User: The target is the ribosomal silencing factor RsfS from Planctomycetaceae: MQTTNGDTEISQPEMDHSREEQLRESRKNAIRCARVADEYKCKDVVVLDMSTVTPIVDFFVLGTGITPRQMRAAADESDRVLEQTGNGRIGMEGRDSNVWVLNDYGDIVLHLFSSEAREMYNLEGLWADAKLVDWKTEEAE

The starting design is a 66-residue minibinder: MNELKKRIRKNIRKKTRNVIFLMEKSDDDDDDDDSSEYWKKEAKEAIEELKAMMKELEEELEKEEQ

Modelled complex:
């Protein structure tokens, strides 16, 4: 938490298609995060399209990990992949946690939970309102 | 308005940190079952507070974007 709020960039509003392109790119990045989590053997990997549910975030990527080492490794690889697209992490919680690792990429938030923590968090409300993204078959292109 | 959204994100992350701490207390116990159940209850309450805070901040953000 050493980041200052010194960014006073003057807004350059673009047409609504700029927002659509941003959302399209964020969707691709969310899919990339999900595939990373799957490659690292996280279970029950899900991508939720939150863009019409809340103004706070566009996508949640969820996964269940078995060990803290596995979750940290998946989160670190997600960081690397998204940094290559210019969407590096802007916040994180639970870096060394055995229950819940959160990486905040701005428009995308990655959540990796132990199975017990995932049950306790209970995402039914978020899931009911959000659309599922078919991250296994949808093109990231 | 971007400043309001940044503040909202930071607040959400701070509450999430507290939830994680409580979850870890319930999972990491030198203590018996009673202590574990106490911390689980605290974590569940904190989760509900986080959800309620998220809804309140959504309303605040939408009001500013009127």
């Amino acid at each position: 938490m050493q980041t200052t709020n010194g960014d006073t960039e003057i807004s350059q509003p673009e047409m609504d298609h700029s927002r659509e392109e941003q959302l399209r790119e964020s969707r691709k990045n969310a899919i990339r995060c999900a595939r990373v989590a799957d490659e690292y053997k996280c279970k029950d990997v899900v991508v939720l399209d939150m863009s019409t549910v809340t103004p706070i975030v566009d996508f949640f990527v969820l996964g269940t990990g078995i060990t803290p080492r596995q979750m940290r490794a998946a989160a670190d690889e997600s960081d690397r992949v998204l940094e290559q697209t210019g969407n590096g992490r802007i916040g994180m919680e639970g870096r060394d946690s055995n229950v819940w690792v959160l990486n905040d990429y701005g428009d995308i938030v990655l959540h990796l939970f132990s199975s017990e923590a995932r049950e306790m968090y209970n995402l039914e409300g978020l899931w009911a309102d959000a659309k599922l993204v078919d991250w296994k078959t949808e093109e990231a292109e | 308005m971007n400043e309001l959204k940044k503040r909202i994100r930071k607040n959400i992350r701070k509450k999430t940190r507290n939830v994680i701490f409580l979850m870890e207390k319930s999972d990491d116990d030198d203590d018996d079952d009673d202590s574990s159940e106490y911390w689980k209850k605290e974590a569940k309450e904190a989760i509900e507070e986080l959800k309620a805070m998220m809804k309140e901040l959504e309303e605040e953000l939408e009001k500013e974007e009127q």

How does it sit?

Advisor: Its first helix runs from the target's Ile56 loop across a sheet bearing Glu93, Trp100 and Asp104. Its second touches the target's Thr54 to Ile56 and the helix holding Met120 and Tyr121. All structures and binding effects here are predictions, with no binder made or tested. Below, mutated residues are the binder's and their partners are the target's.

User: What does Glu62 to Asp do?

Advisor: Glu62, on the second helix, has no lasting target contact. The candidate ranks worse, with no reliable placement. Contacts don't explain this, though aspartate's lower helix propensity may matter.

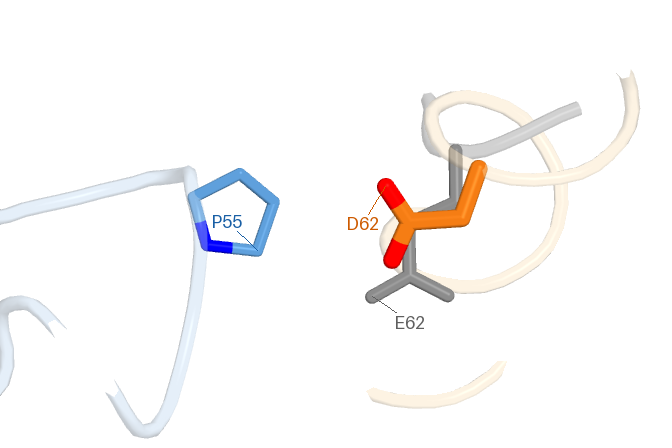
Glu62 to Asp near Pro55, with the old side chain gray, the new one orange and target residues blue. Dashes in these pictures mark polar contacts in a single prediction; some don't hold up in repeat predictions, and the text doesn't count them.

User: And Lys5 to Arg?

Advisor: Lys5, early in the first helix, rests on Ile56. The ranking hardly moves. Arginine hydrogen-bonds to the Pro55 and Ile56 backbone and forms salt bridges with the target's Asp58 and Asp107, but nearby target Arg19 may offset that by repulsion.

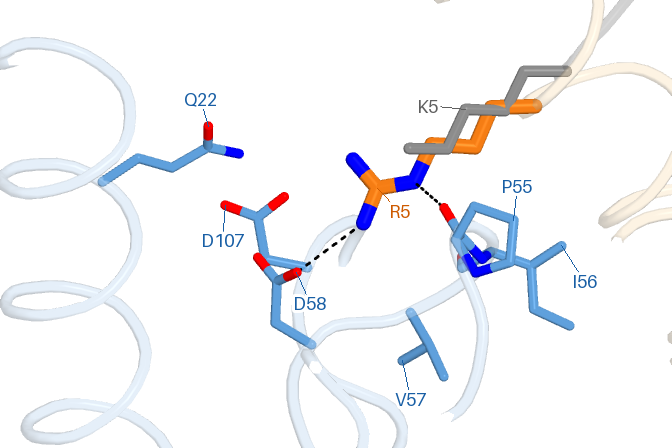
Lys5 to Arg with the target's Pro55, Ile56, Asp58 and Asp107.

User: Arg9 to Tyr?

Advisor: Arg9 forms a salt bridge with Asp104 and hydrogen-bonds to the Ile56 and Gly106 backbone. The predicted effect is negative, and the pose becomes uncertain. Tyrosine probably cannot replace arginine's charge and spread of hydrogen-bond donors.

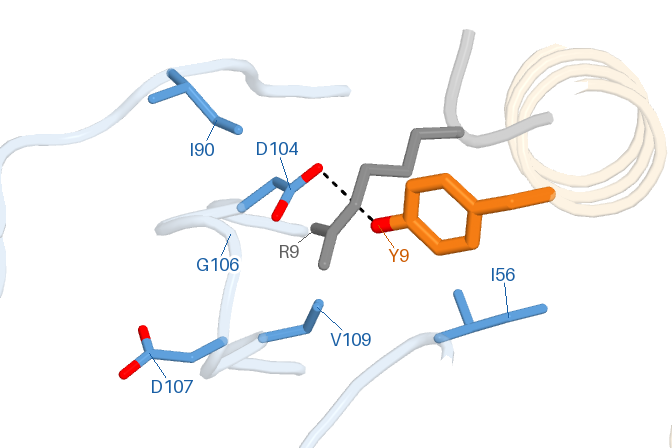
Arg9 to Tyr with Ile56, Asp104 and Gly106.

User: What about Asp27 to Ile?

Advisor: Asp27, ending the first helix, hydrogen-bonds to Asn98 and touches Val99, close to negatively charged Glu116. This candidate comes out far ahead in the prediction and becomes the template. Isoleucine lies against Glu116, Ala117 and Met120, likely replacing repulsion with nonpolar contact. The binder's Ser26 and Asp28 gain hydrogen bonds to Tyr121 and Asn98, respectively.

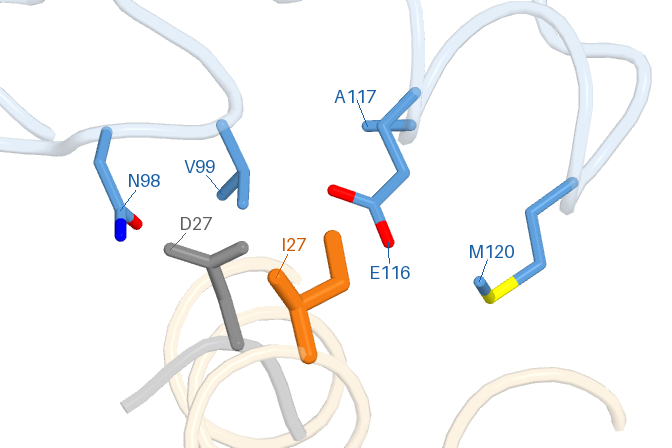
Asp27 to Ile with Asn98, Glu116, Ala117 and Met120.

User: Glu24 to Asp?

Advisor: Glu24 hydrogen-bonds to Ser97 and touches Val99. The candidate ties with the template, which stays. Aspartate keeps the Ser97 bond and reaches the Asn98 backbone, while the binder's Asp28 loses its Asn98 bond, perhaps an even trade.

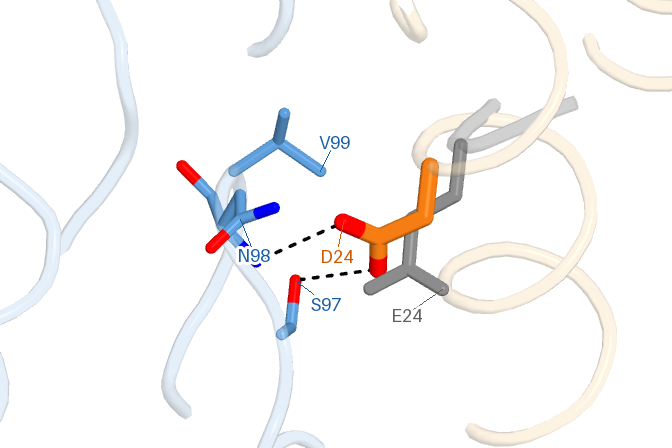
Glu24 to Asp with Ser97, Asn98 and Val99.

User: How does Met23 to Phe fare?

Advisor: Met23, on the first helix, nestles among Val99, Trp100 and Tyr121. The candidate is far inferior by the score and has no dependable pose. A rigid ring may not fit where flexible methionine does.

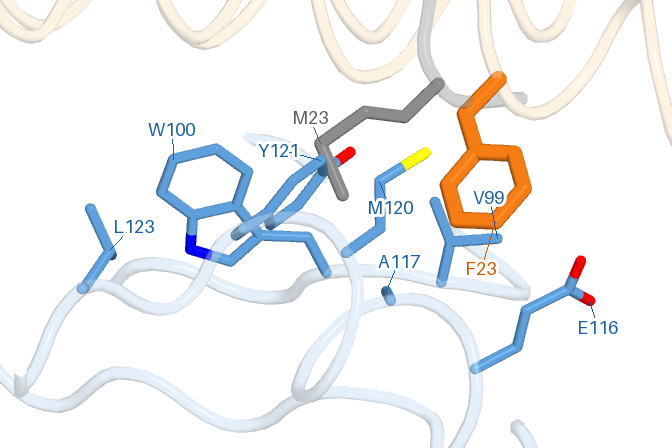
Met23 to Phe with Val99, Trp100 and Tyr121.

User: Glu24 to Asp together with Asp28 to Gly?

Advisor: Glu24 meets Ser97 and Val99, and Asp28, in the loop between the helices, hydrogen-bonds to Asn98. The pair ranks better, so both enter the template. Asp24 bonds to Ser97 and the Asn98 backbone, while Gly28 has no steady partner. Since Asp24 alone changes little, glycine seems to matter, by itself or in combination, perhaps by easing the turn.

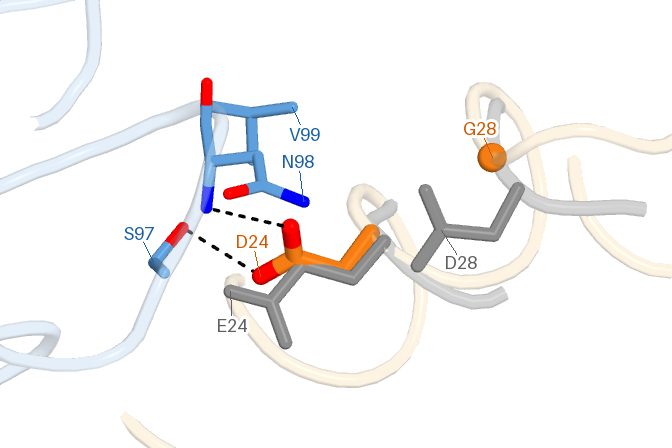
Glu24 to Asp and Asp28 to Gly with Ser97, Asn98 and Val99.

User: Lys44 to Glu?

Advisor: Lys44, on the second helix, leans on Tyr121. The predicted effect is neutral. Glutamate keeps that contact, suggesting charge matters little here.

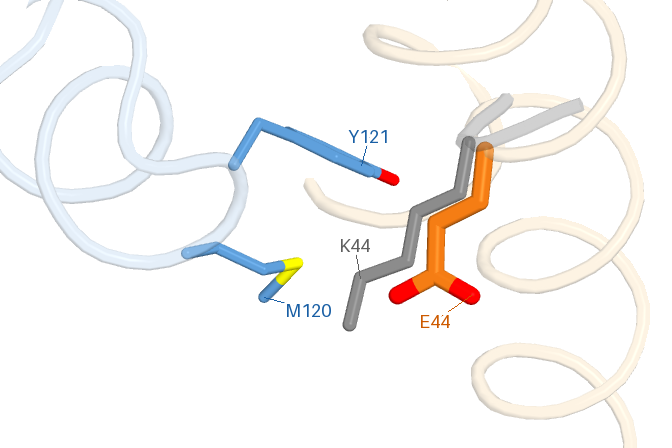
Lys44 to Glu with Met120 and Tyr121.

User: Met54 to Gln?

Advisor: Met54, farther along that helix, only grazes Ile56. The candidate ranks about level. Glutamine grazes it too, so little seems at stake.

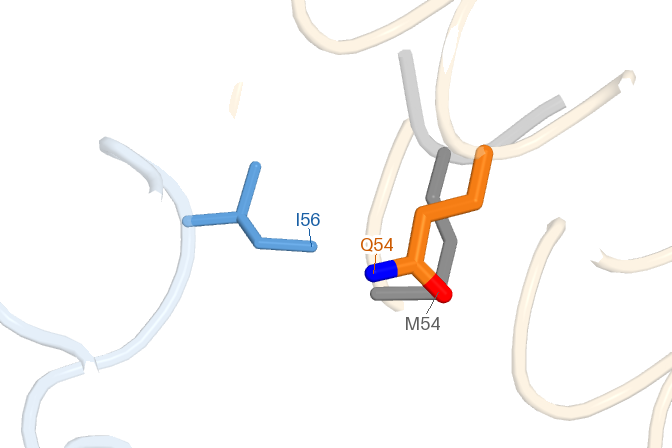
Met54 to Gln near Ile56.

User: What happens with Met23 to Arg?

Advisor: In this template Met23 touches Val99, Trp100, Ala117, Tyr121 and Leu123. The candidate falls far behind in the prediction, without a trustworthy placement. Burying a charge there is probably costly. Together with the phenylalanine result, this suggests the pocket needs both nonpolar character and a suitable shape.

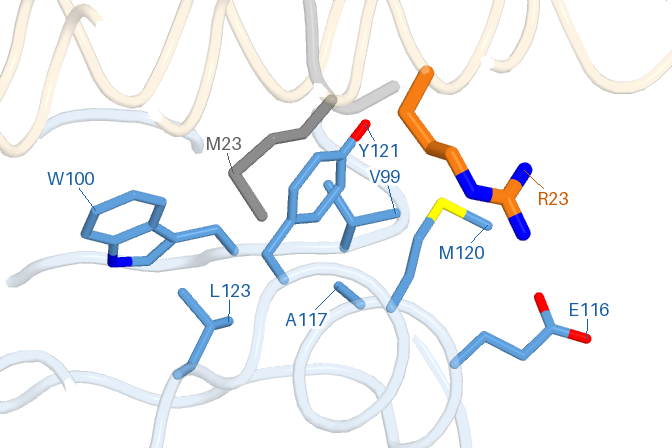
Met23 to Arg, laid onto the earlier design's pose, with Val99, Trp100, Tyr121 and Leu123.

User: Ile47 to Glu with Leu57 to Met?

Advisor: Both lie on the second helix, Ile47 against Tyr121 and Leu57 without a regular partner. The candidate ranks far worse. Glu47 still meets Tyr121 and Met57 brushes Ile56, but the binder's Ile8, Met23 and Glu62 lose contact with Ile56, Val99 and Pro55, respectively. A charge beside the aromatic ring may be unfavorable, though neither mutation is isolated.

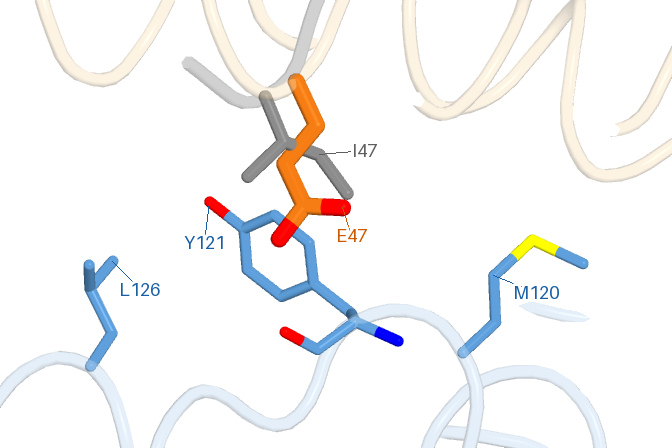
Ile47 to Glu with Met120, Tyr121 and Leu126.

User: Arg17 to Tyr with Val19 to Arg?

Advisor: On the first helix, Arg17 forms a salt bridge with Glu93 and Val19 rests on Trp100. The predicted effect is strongly negative, leaving the pose unresolved. The lost salt bridge, a bulky charge beside Trp100, or both could be responsible.

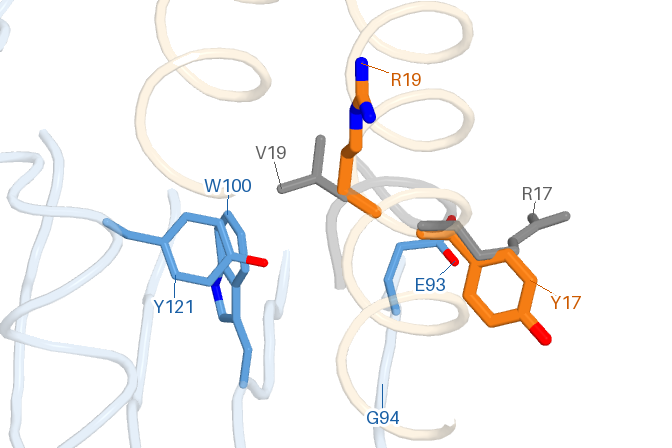
Arg17 to Tyr and Val19 to Arg with Glu93 and Trp100.

User: Leu61 to Asn?

Advisor: Leu61, late in the second helix, covers Pro55. This one is inferior by the score. Asparagine touches Thr54 and Pro55, but the binder's Glu58 loses its Thr54 hydrogen bond and nears like-charged Asp129, and Arg9 loses its bond to Gly106. Leucine's nonpolar surface probably seats this end better.

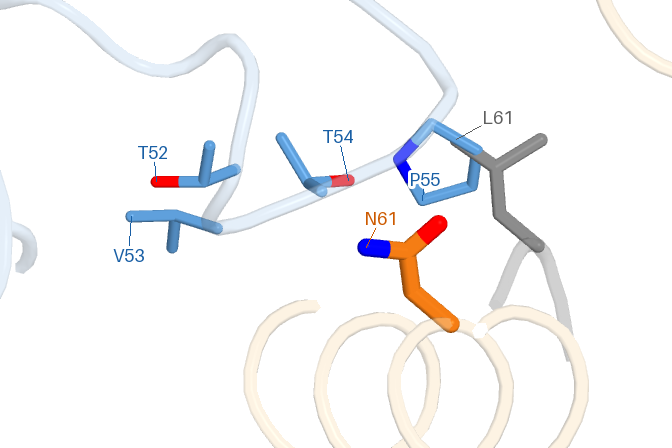
Leu61 to Asn, with the old binder laid onto the new pose, beside Thr54 and Pro55.

User: And Glu58 to Thr?

Advisor: Glu58, a helical turn earlier, hydrogen-bonds to Thr54 and touches Pro55 and Ile56. The predicted effect is positive, making this the template. Threonine keeps the Thr54 bond, and the binder's Leu61 now reaches Ile56. A shorter, uncharged side chain may let the helix settle against this loop.

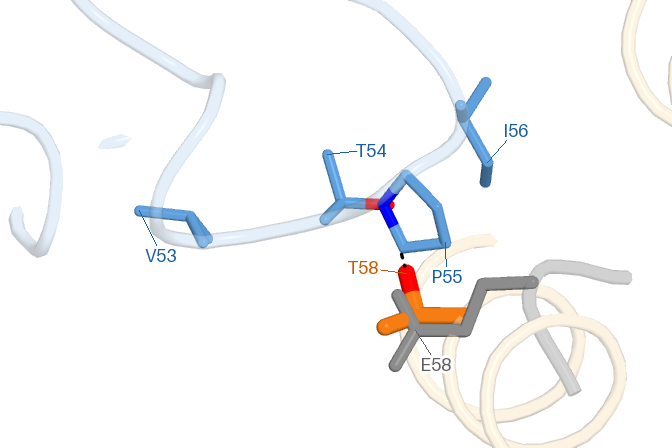
Glu58 to Thr with Thr54, Pro55 and Ile56.

User: Thr16 to Val?

Advisor: Thr16, midway along the first helix, sits on Trp100 and Leu102. The ranking is essentially unchanged. Similarly shaped valine keeps those contacts, so the hydroxyl appears dispensable.

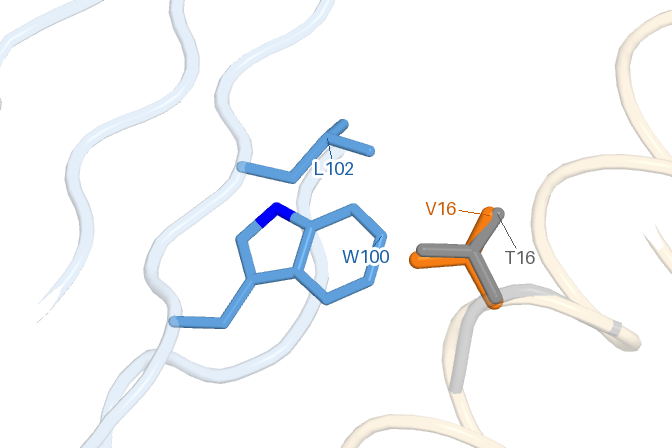
Thr16 to Val with Trp100 and Leu102.

User: Met54 to Glu with Glu62 to Tyr?

Advisor: Met54 skims Ile56, and Glu62 now touches Pro55. The candidate comes out even in the prediction. Glu54 hydrogen-bonds to Tyr121, and Tyr62 lies along Val53 to Pro55, bonding to the Thr54 backbone. Losses elsewhere, including binder Ser26's bond to Tyr121, may cancel those gains.

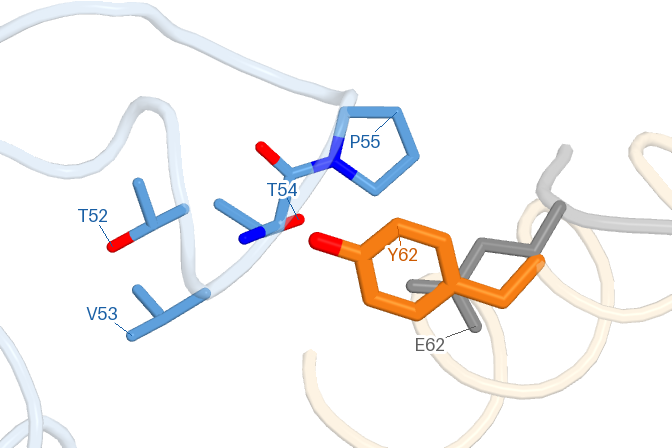
Glu62 to Tyr with Val53, Thr54 and Pro55.

User: Leu50 to Ala with Leu57 to Phe?

Advisor: From the second helix, Leu50 just reaches Trp100, and Leu57 just reaches Ile56. The pair ranks about the same as the template. Ala50 brushes Tyr121 and Phe57 brushes Ile56, so both seem peripheral, while contacts elsewhere are traded.

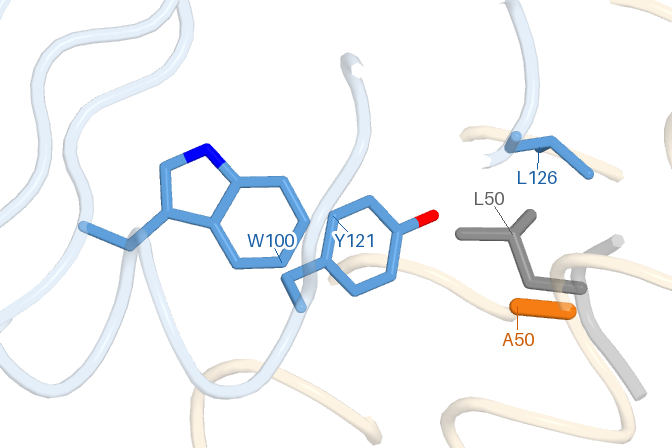
Leu50 to Ala with Trp100, Tyr121 and Leu126.

User: Which design is best overall?

Advisor: The template carrying Glu24 to Asp, Asp27 to Ile, Asp28 to Gly and Glu58 to Thr. It ranks far better than the start, with a confidently predicted interface: MNELKKRIRKNIRKKTRNVIFLMDKSIGDDDDDDSSEYWKKEAKEAIEELKAMMKELTEELEKEEQ

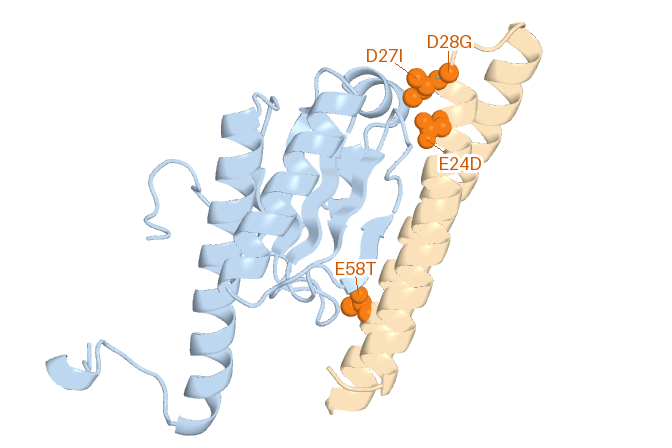
The final complex, with the target pale blue, the binder pale orange and side chains that differ from the start as orange spheres.

User: What does this target want from a binder?

Advisor: The predictions favor a first helix with positive charges facing the target's acids: Arg9 and Arg13 at Asp104, and Arg17 at Glu93. They favor nonpolar side chains over the target's hydrophobic patches, notably flexible Met23 beside Trp100 and Ile27 against Ala117 and Met120, with Val19 and Ile20 on Trp100 and Ile47 on Tyr121. Support for positions 17, 19 and 47 comes from paired mutations, while Arg13 and Ile20 are inferred from contacts alone.

Around the turn, they favor Asp24 with Gly28. At the target's Thr54 to Ile56 loop, they favor a small, neutral hydrogen-bonding residue at binder position 58 and leucine at 61. Binder positions 5, 16, 44 and 54 tolerate the substitutions tried. The changes to avoid are an acid at 27 beside target Glu116, phenylalanine or arginine at 23, tyrosine at 9, asparagine at 61 and aspartate at 62.